# Side-chain replacements in a minibinder against a formylmethanofuran dehydrogenase subunit E family protein

An arginine on one of the target's helices meets the starting binder in several ways at once: it forms a salt bridge with an aspartate, donates a hydrogen bond to the main chain and lies against a leucine. The target is a formylmethanofuran dehydrogenase subunit E family protein from unclassified Methanomassiliicoccales, possibly a single domain of it, and its partner is a helical minibinder of 93 residues. All structures and binding effects described here are calculated, not measured.

Target sequence: MSARSSRIVHSEIPPELKALSSFHGHLGPYVVVGYRMGLFARSELKGKMKATVYTGLRPPVSCIVDGIQFSSGCTLGKGNIQVLDGNMARVVFTSEDEEMVMDLRTTVRNDIESQMTKETEEHLAMSIFRAHMNDLFDIRRAKKANAQRSMTSQ

Starting binder sequence: MARRSSREERRAFRRLRRAAERLMRRIRRRDPELYRAVFEGMDDADKLFVAFLIALRNDDYLDDEFYDAAREFLRAYVNNPGGLYDAFRELFR

A model of the two together, with the target as the first chain:
């Protein structure tokens, strides 16, 4: 009983990640990868957007989908996320005139896969949360040149 | 080492805070029961954080000014994340 209130000091895990963990069921590195992908997309893309995630539906890499849903608000129920096969840690976010492709760097994915156990998953999740964006992702802003030229060609 | 807010973050946060104050006043005047139901028991920093998350996740948000300010702050934040909630608590002080 007393541990509940006195353990606010034990929140080494940020409240946003506690909420993510409650939604997802546990706190692992791939759900945090997805969380960071969605946050970045919300910072860069304006207005309504859609997500296409190329993880497929097999864990652990598919846990990226939950992270993206949680942070971006692109959810299956709203019809603004879709999940495709590919076993890739990749998402494409699309707004009205822009597409943004985010890939988890292969070295980061390999590090996760080589180290992940039930005992290490939360530690790995925190390392992903704290990493710089440049260390995690290759990001390409792929505005559709034909669509953009078509709109600007008058 | 604990993250340190940038000049850009502090400036964006001031704009966000002002926009939030305007939004909160409108909600409280128009629907005091909704205001209480959502924000009861929160200090001002927590209210701002909750409103921020709502604004960024909804396709149909209540206030364009607050939404624009939230995006501006998030752009400054995402290049050096160290806990979004902790950043709000630090910057609100």
């Amino acid at each position: 009983m007393s541990a509940r209130s006195s353990r606010i000091v034990h929140s080494e895990i940020p409240p946003e990640l506690k909420a993510l963990s409650s939604f997802h069921g546990h706190l692992g590195p791939y759900v945090v990868v997805g969380y960071r992908m969605g946050l970045f997309a919300r910072s860069e893309l304006k207005g309504k957007m859609k997500a296409t995630v190329y993880t497929g539906l097999r864990p652990p890499v598919s846990c990226i989908v939950d992270g993206i849903q949680f942070s971006s608000g692109c959810t299956l129920g709203k019809g603004n996320i879709q999940v495709l096969d590919g076993n890739m840690a990749r998402v494409v976010f699309t707004s009205e005139d822009e597409e943004m492709v985010m890939d988890l760097r292969t070295t980061v994915r390999n590090d996760i896969e080589s180290q992940m156990t039930k005992e290490t998953e939360e530690h790995l999740a925190m390392s992903i949360f704290r990493a710089h964006m440049n260390d995690l992702f290759d990001i390409r802003r792929a505005k559709k040149a034909n669509a953009q030229r078509s709109m600007t060609s008058q | 080492m604990a993250r340190r807010s940038s000049r850009e973050e502090r400036r964006a946060f001031r704009r966000l805070r002002r926009a939030a104050e305007r939004l909160m006043r409108r909600i409280r005047r128009r629907d005091p029961e909704l205001y209480r139901a959502v924000f009861e028991g929160m200090d001002d920093a927590d209210k701002l954080f909750v409103a921020f998350l709502i604004a960024l996740r909804n396709d149909d948000y209540l206030d364009d000014e607050f939404y624009d300010a939230a995006r501006e702050f998030l752009r400054a934040y995402v290049n050096n994340p160290g806990g979004l909630y902790d950043a709000f608590r630090e910057l609100f002080r």

The arginine is target Arg42, and its binder partners are Asp59, Leu56 and Leu74. Binder helix 4 runs along target Leu39, Phe40 and Ser43, while the start of helix 5 meets target Pro15 and Glu16. Each mutant is made from, and compared with, the best design so far, called the reference.

## R57Q, P81G and G83S

Together, R57Q, P81G and G83S are computed to be favorable. In binder helix 3, Gln57 keeps the arginine's hydrogen bond to the backbone of target Phe70 but gives up target Gly73 and Lys78. In the loop after helix 4, Pro81 rests on target Arg36, whereas Gly81 only grazes the surface. Binder Ser83 lies against target Pro14 and Phe129 and hydrogen-bonds to Glu16, where glycine makes little contact.

Main-chain hydrogen bonds also appear from binder Val78 to target Arg36 and from binder Asn79 to target Met133. The loop probably seats more closely, although no single replacement can be credited. All three enter the reference.

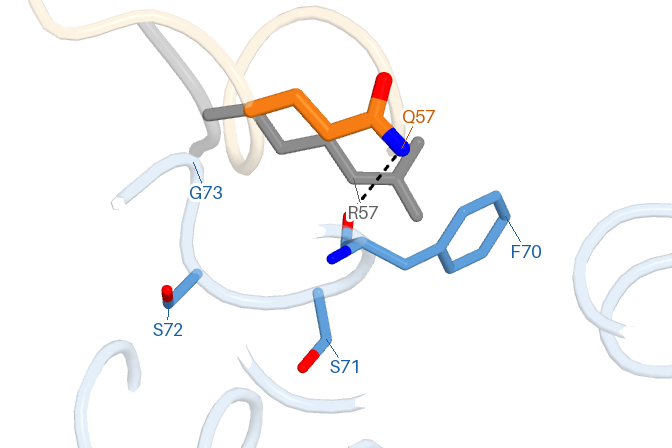
R57Q, with the old side chain in gray, the new one in orange, and target Phe70, Ser71, Ser72 and Gly73 in blue. Here and below, any dashes link polar atoms that lie close in one sampled model; some don't hold up in repeat predictions, and the text doesn't count them.

## Y85E

Y85E makes predicted binding much weaker. Tyr85, in binder helix 5, rests on target Pro15 while its backbone bonds to Glu16. The mutant has no reliably modelled pose. Glutamate plausibly both forfeits the packing of ring against proline and repels target Glu16.

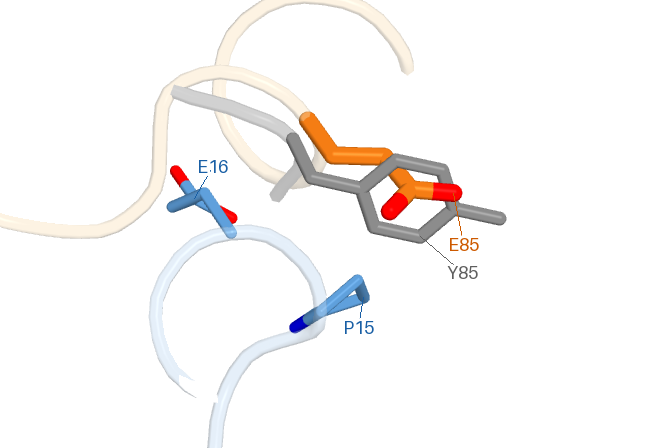
Y85E beside target Pro15 and Glu16.

## G81M

G81M is computed to be strongly unfavorable. Binder Gly81 skims target Arg36, Phe129, Arg130 and Ala131, and with methionine the complex cannot be placed with confidence. The loop may lack room for a long side chain, or may need a backbone shape that glycine adopts more easily.

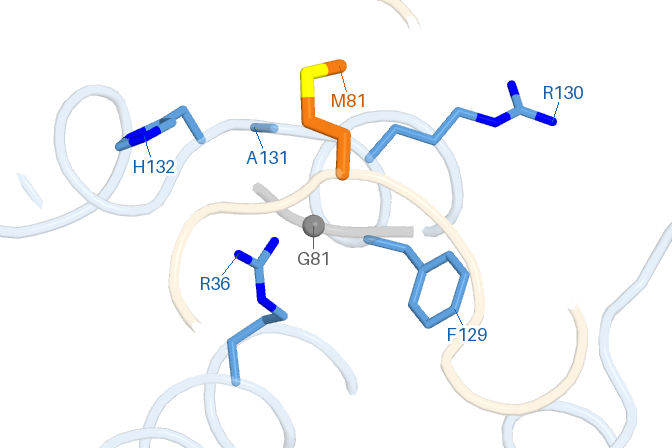
G81M laid onto the reference pose, near target Arg36 and Phe129 to His132.

## F49L, V78L and N80D

With F49L, V78L and N80D, predicted binding is far weaker. In helix 4, Val78 nestles against target Leu39, Phe40 and Ser43 and bonds through its backbone to Arg36; Leu78 merely brushes Leu39. The main-chain bond between binder Gly82 and target Phe129 also disappears.

The other replacements add contact: binder Asp80 settles on target His132, and binder Leu49 reaches target Pro15 as well as Glu16. Position 78 is therefore a likely source of the loss, though it is not isolated here.

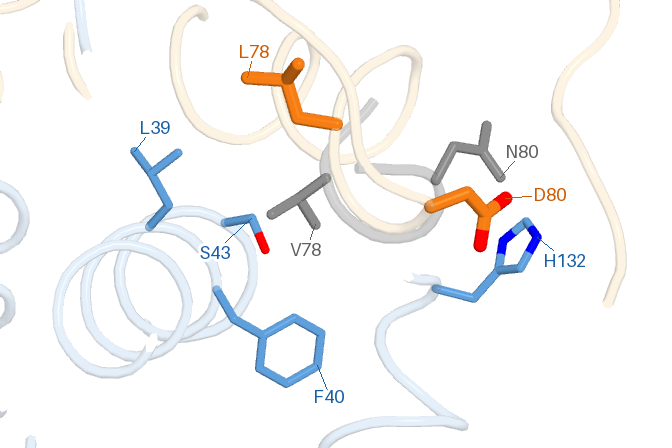
V78L and N80D with target Leu39, Phe40, Ser43 and His132.

## L56Y, Q57D and R75Y

The combination of L56Y, Q57D and R75Y is computed to be highly unfavorable. In the reference, the backbone of binder Leu56 bonds to target Arg42, binder Gln57 bonds to target Phe70, and binder Arg75 touches target Ser43 and pairs with Glu44. No dependable pose remains. Aspartate cannot donate glutamine's hydrogen bond, and tyrosine cannot form a salt bridge, but the individual effects are unresolved.

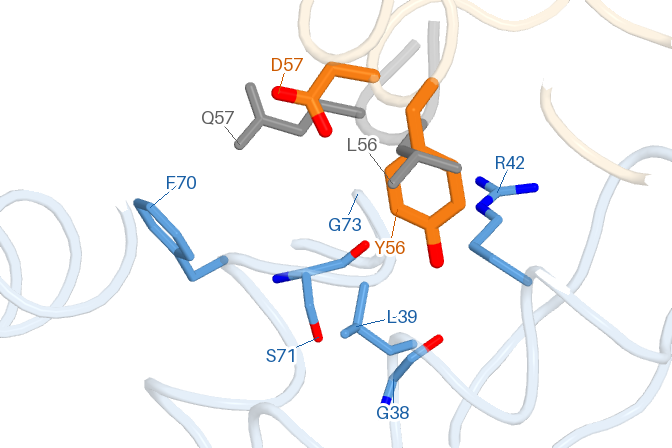
L56Y and Q57D laid onto the reference pose, near target Leu39, Arg42, Phe70 and Ser71.

## L74M, R75A and L84T

Predicted binding is much weaker for the mutant carrying L74M, R75A and L84T. Binder Leu74 ordinarily covers target Leu39, Arg42 and Ser43, and binder Leu84 also meets Leu39. The mutant's placement is uncertain. Reshaping this nonpolar patch while removing the salt bridge from binder Arg75 to target Glu44 may leave the helices poorly supported.

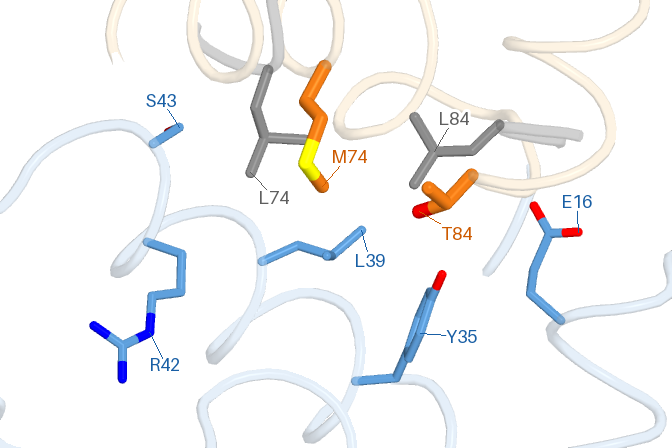
L74M and L84T laid onto the reference pose, with target Glu16, Tyr35, Leu39, Arg42 and Ser43.

## V78I, N80R and G81P

V78I, N80R and G81P are jointly computed to be very unfavorable. Binder Ile78 retains target Leu39 and Phe40 but loses Ser43 and the bond to Arg36. Binder Arg80 finds no lasting partner, and Pro81 leans on target His132. The main-chain bonds from binder Asn79 and Gly82 to target Met133 and Phe129 vanish, suggesting that the replacements together distort the end of helix 4 and its loop.

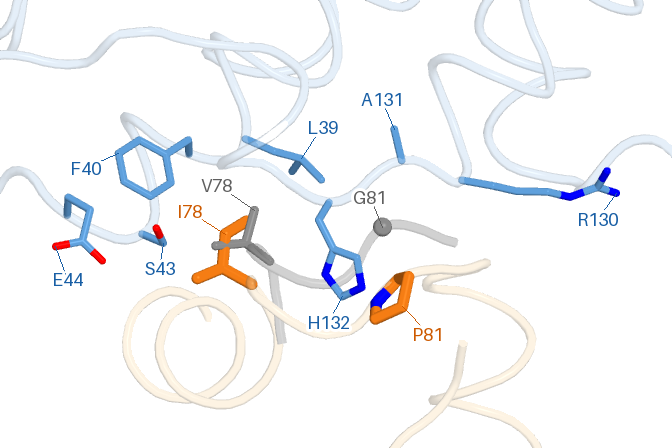
V78I and G81P near target Leu39, Phe40, Ser43 and Arg130 to His132.

## L84E

L84E leaves predicted binding far weaker. At the start of helix 5, Leu84 touches target Leu39 and bonds through its backbone to Glu16. Glutamate yields no trustworthy pose, perhaps because it puts a negative charge beside both a nonpolar side chain and another carboxylate.

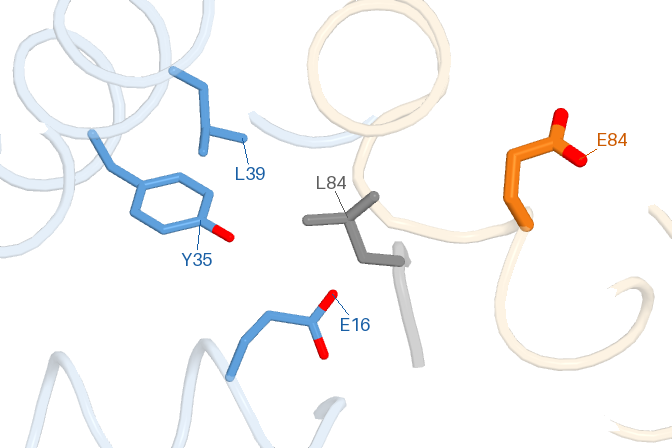
L84E laid onto the reference pose, with target Glu16, Tyr35 and Leu39.

## G81E

For G81E, the computed effect is strongly unfavorable. Although binder Gly81 lies near target Arg36 and Arg130, an acidic side chain produces no well-defined complex. Neutral methionine behaves similarly, so size or backbone conformation is a likelier cause than charge.

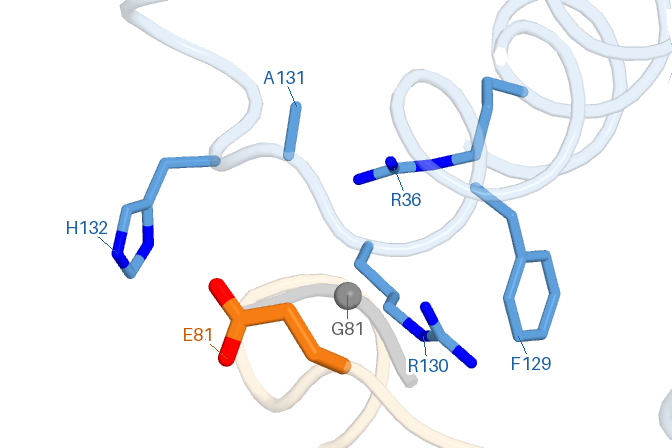
G81E near target Arg36 and Phe129 to His132.

## L56I

Predicted binding is stronger with L56I. Both residues, in helix 3, make the same backbone hydrogen bond to target Arg42, so the contacts do not explain the gain. Ile56 joins the reference.

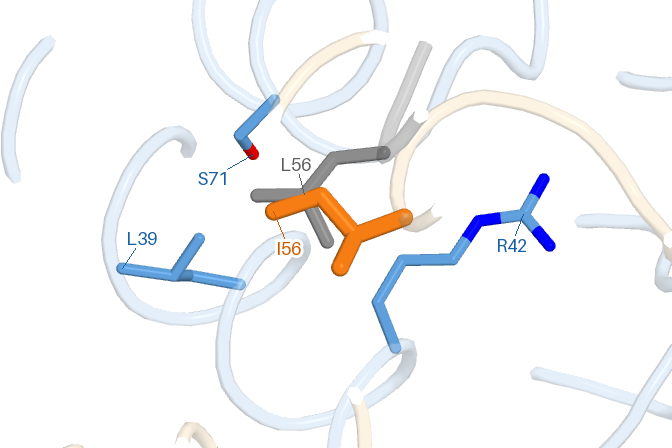
L56I with target Leu39, Arg42 and Ser71.

## V78I in the Ile56 background

On its own, V78I is computed to be unfavorable. Isoleucine preserves valine's contacts with target Arg36, Leu39 and Phe40, but neighboring binder Asn79 no longer rests on target Met133. The extra methyl group may displace the end of helix 4. Valine stays.

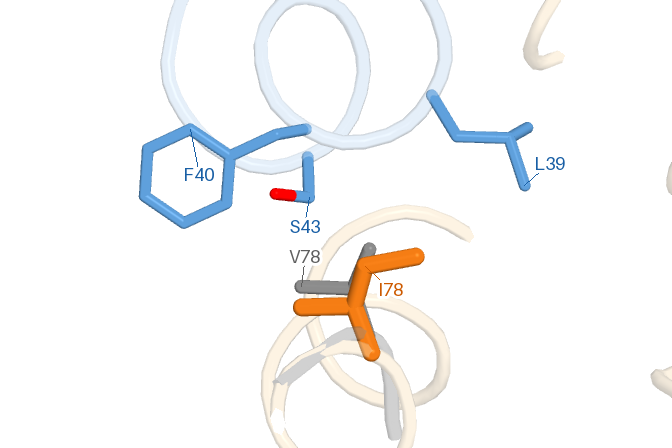
V78I against target Leu39, Phe40 and Ser43.

## F49L

F49L alone gives stronger predicted binding. In the current reference, Phe49 of helix 3 has no persistent target contact, whereas leucine lies against target Pro15 and Glu16, possibly fitting better than the rigid ring. Binder Arg71 exchanges its contact with target Lys46 for a bond to the Arg42 backbone, and binder Tyr67 and Asp68 release target Gly47 and Lys46.

Leu49 is carried forward. Its earlier appearance with V78L and N80D shows how a combination can conceal a useful replacement.

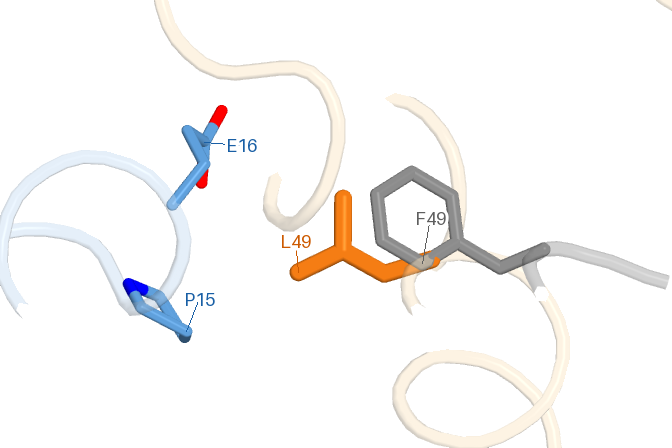
F49L beside target Pro15 and Glu16.

## V78I in the Leu49 background

Repeated in the new reference, V78I makes predicted binding much weaker. Valine's close fit against target Leu39, Phe40 and Ser43 gives way to glancing contact with Arg36 and Leu39. Binder Asn79 leaves target His132, and binder Arg71 and Tyr85 lose their bonds to target Arg42 and Glu16. New contacts, including a salt bridge from binder Arg75 to target Glu44, do not compensate. Every enlargement of Val78 so far is consistent with a space sized for valine.

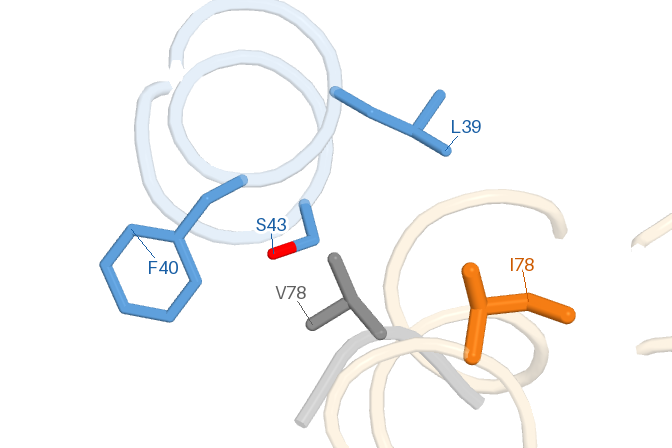
V78I with target Leu39, Phe40 and Ser43.

## Q57L

Q57L is computed to be highly unfavorable. Leucine cannot reproduce glutamine's hydrogen bond to the backbone of target Phe70. The binder shifts, separating its Leu49 from target Pro15 and Glu16 and breaking the bond from its Ile56 to target Arg42. A donor at position 57, which arginine and glutamine supply but aspartate and leucine lack, appears to hold helix 3 in place.

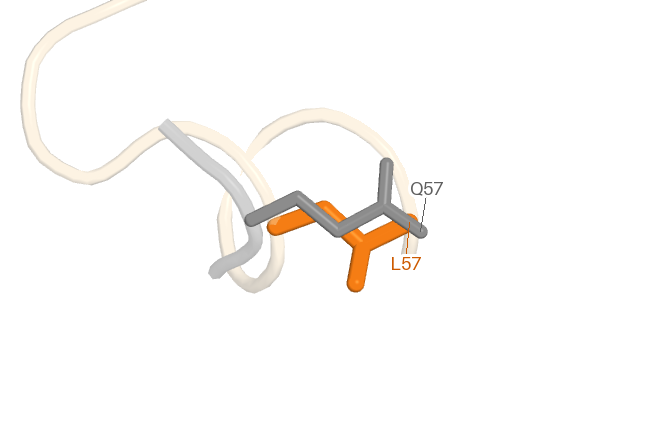
Q57L, with the previous binder laid onto the mutant's pose.

## R75L

With R75L, predicted binding is far weaker. Arg75 of helix 4 lies on target Ser43, while leucine only grazes Glu44, and binder Asn79 loses target His132. A long, positively charged side chain probably suits this polar, acidic edge better, even though the current reference has no steady salt bridge there.

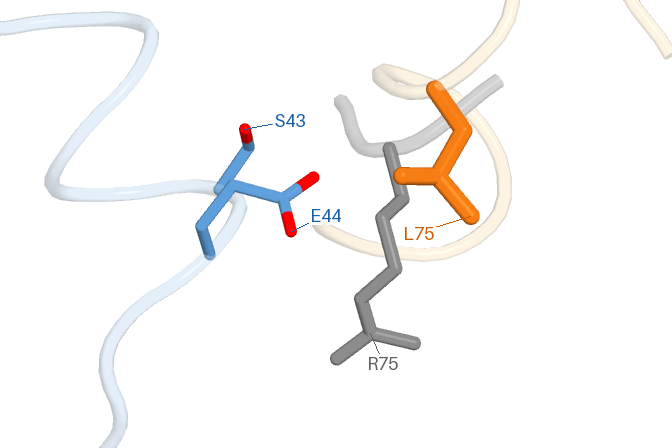
R75L beside target Ser43 and Glu44.

## R3E, I27V and N80R

The mutant with R3E, I27V and N80R is computed to be very unfavorable. Binder positions 3, in a loop, and 27, in helix 1, make no sustained target contact before or after, and Arg80 skims the same surface as asparagine. Nevertheless, binder Leu49 leaves target Pro15 and Glu16, and binder Tyr85 loses its bond to Glu16. Contacts at the replaced positions do not account for this.

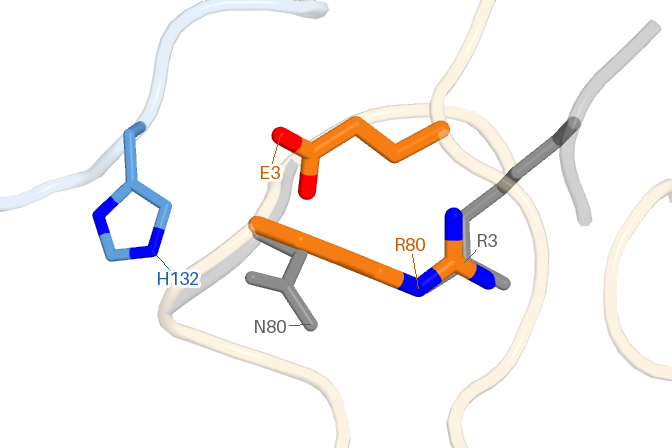
N80R and R3E, with target His132.

## R89F

R89F results in much weaker predicted binding. Neither side chain at this helix 5 position steadily touches the target, so the effect is presumably indirect. Binder Leu49 loses target Pro15 and Glu16, and binder Gln57 loses target Phe70. Meanwhile, binder Tyr67, Asp68 and Arg71 gain polar contacts with target Gly47, Lys46 and Glu44, apparently a poor exchange.

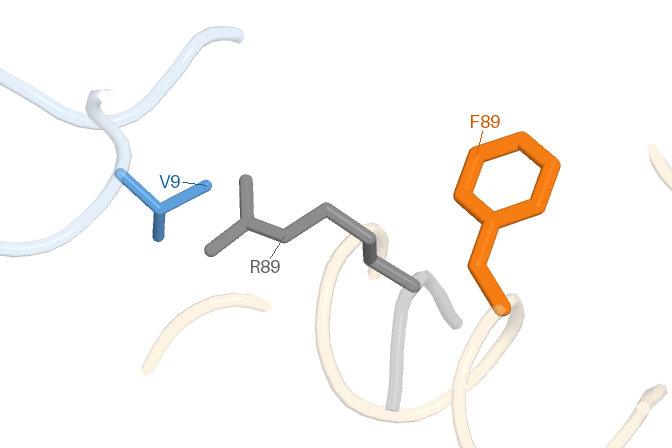
R89F with target Val9.

## R71E, R75M and L84V

Taken together, R71E, R75M and L84V are computed to be strongly unfavorable. In the reference, binder Arg71 bonds to the backbones of target Arg42 and Ser43, binder Arg75 rests on Ser43, and the backbone of binder Leu84 bonds to target Glu16. The mutant has no convincing pose. Losing both arginines and adding an acid near target Glu44 is a plausible cause, but the valine may also contribute.

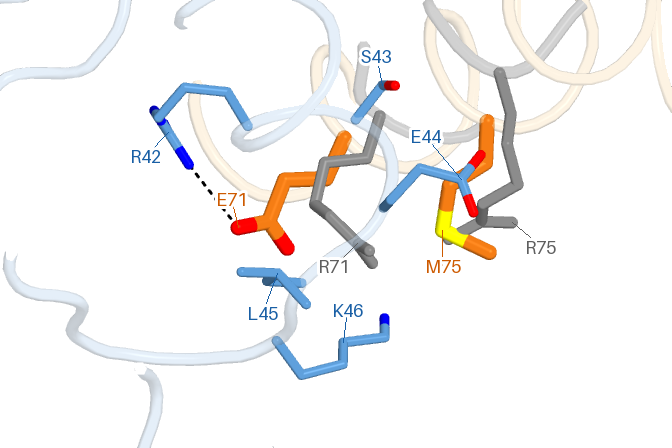
R71E and R75M near target Arg42 to Lys46.

## What the target asks of a binder

The best design carries F49L, L56I, R57Q, P81G and G83S. Its predicted binding is much stronger than that of the starting binder, and its interface is modelled with confidence.

Final binder sequence: MARRSSREERRAFRRLRRAAERLMRRIRRRDPELYRAVFEGMDDADKLLVAFLIAIQNDDYLDDEFYDAAREFLRAYVNNGGSLYDAFRELFR

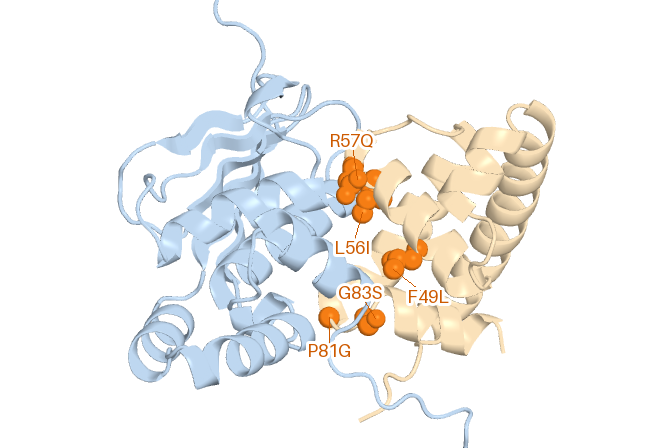
The final complex, with the target in pale blue, the binder in pale orange and side chains that differ from the start as orange spheres.

The predictions favor a closely fitted nonpolar center, with binder Leu74 and Val78 covering the target helix around Leu39, Phe40 and Ser43. Beside it they favor arginine at binder position 75 and, less certainly, at 71. Helix 3 does best with Leu49 against target Pro15 and Glu16, isoleucine at 56, and a donor such as Gln57 for the backbone of target Phe70. Binder Asp59 supplies the countercharge to target Arg42.

Much of the remaining recognition uses the binder's main chain: Asn79 and Gly82 pair with target Met133 and Phe129, and Leu84 and Tyr85 of the binder bond to target Glu16. The favored arrangement has glycine at 81, a small hydroxyl side chain at 83, and nonpolar or aromatic residues at 84 and 85.

The predictions disfavor enlarging binder Val78, placing long side chains at 81, introducing acids at 84 or 85, and removing the donor at 57. They also counsel care outside the interface, where replacing binder Arg89 with phenylalanine is enough to weaken predicted binding greatly.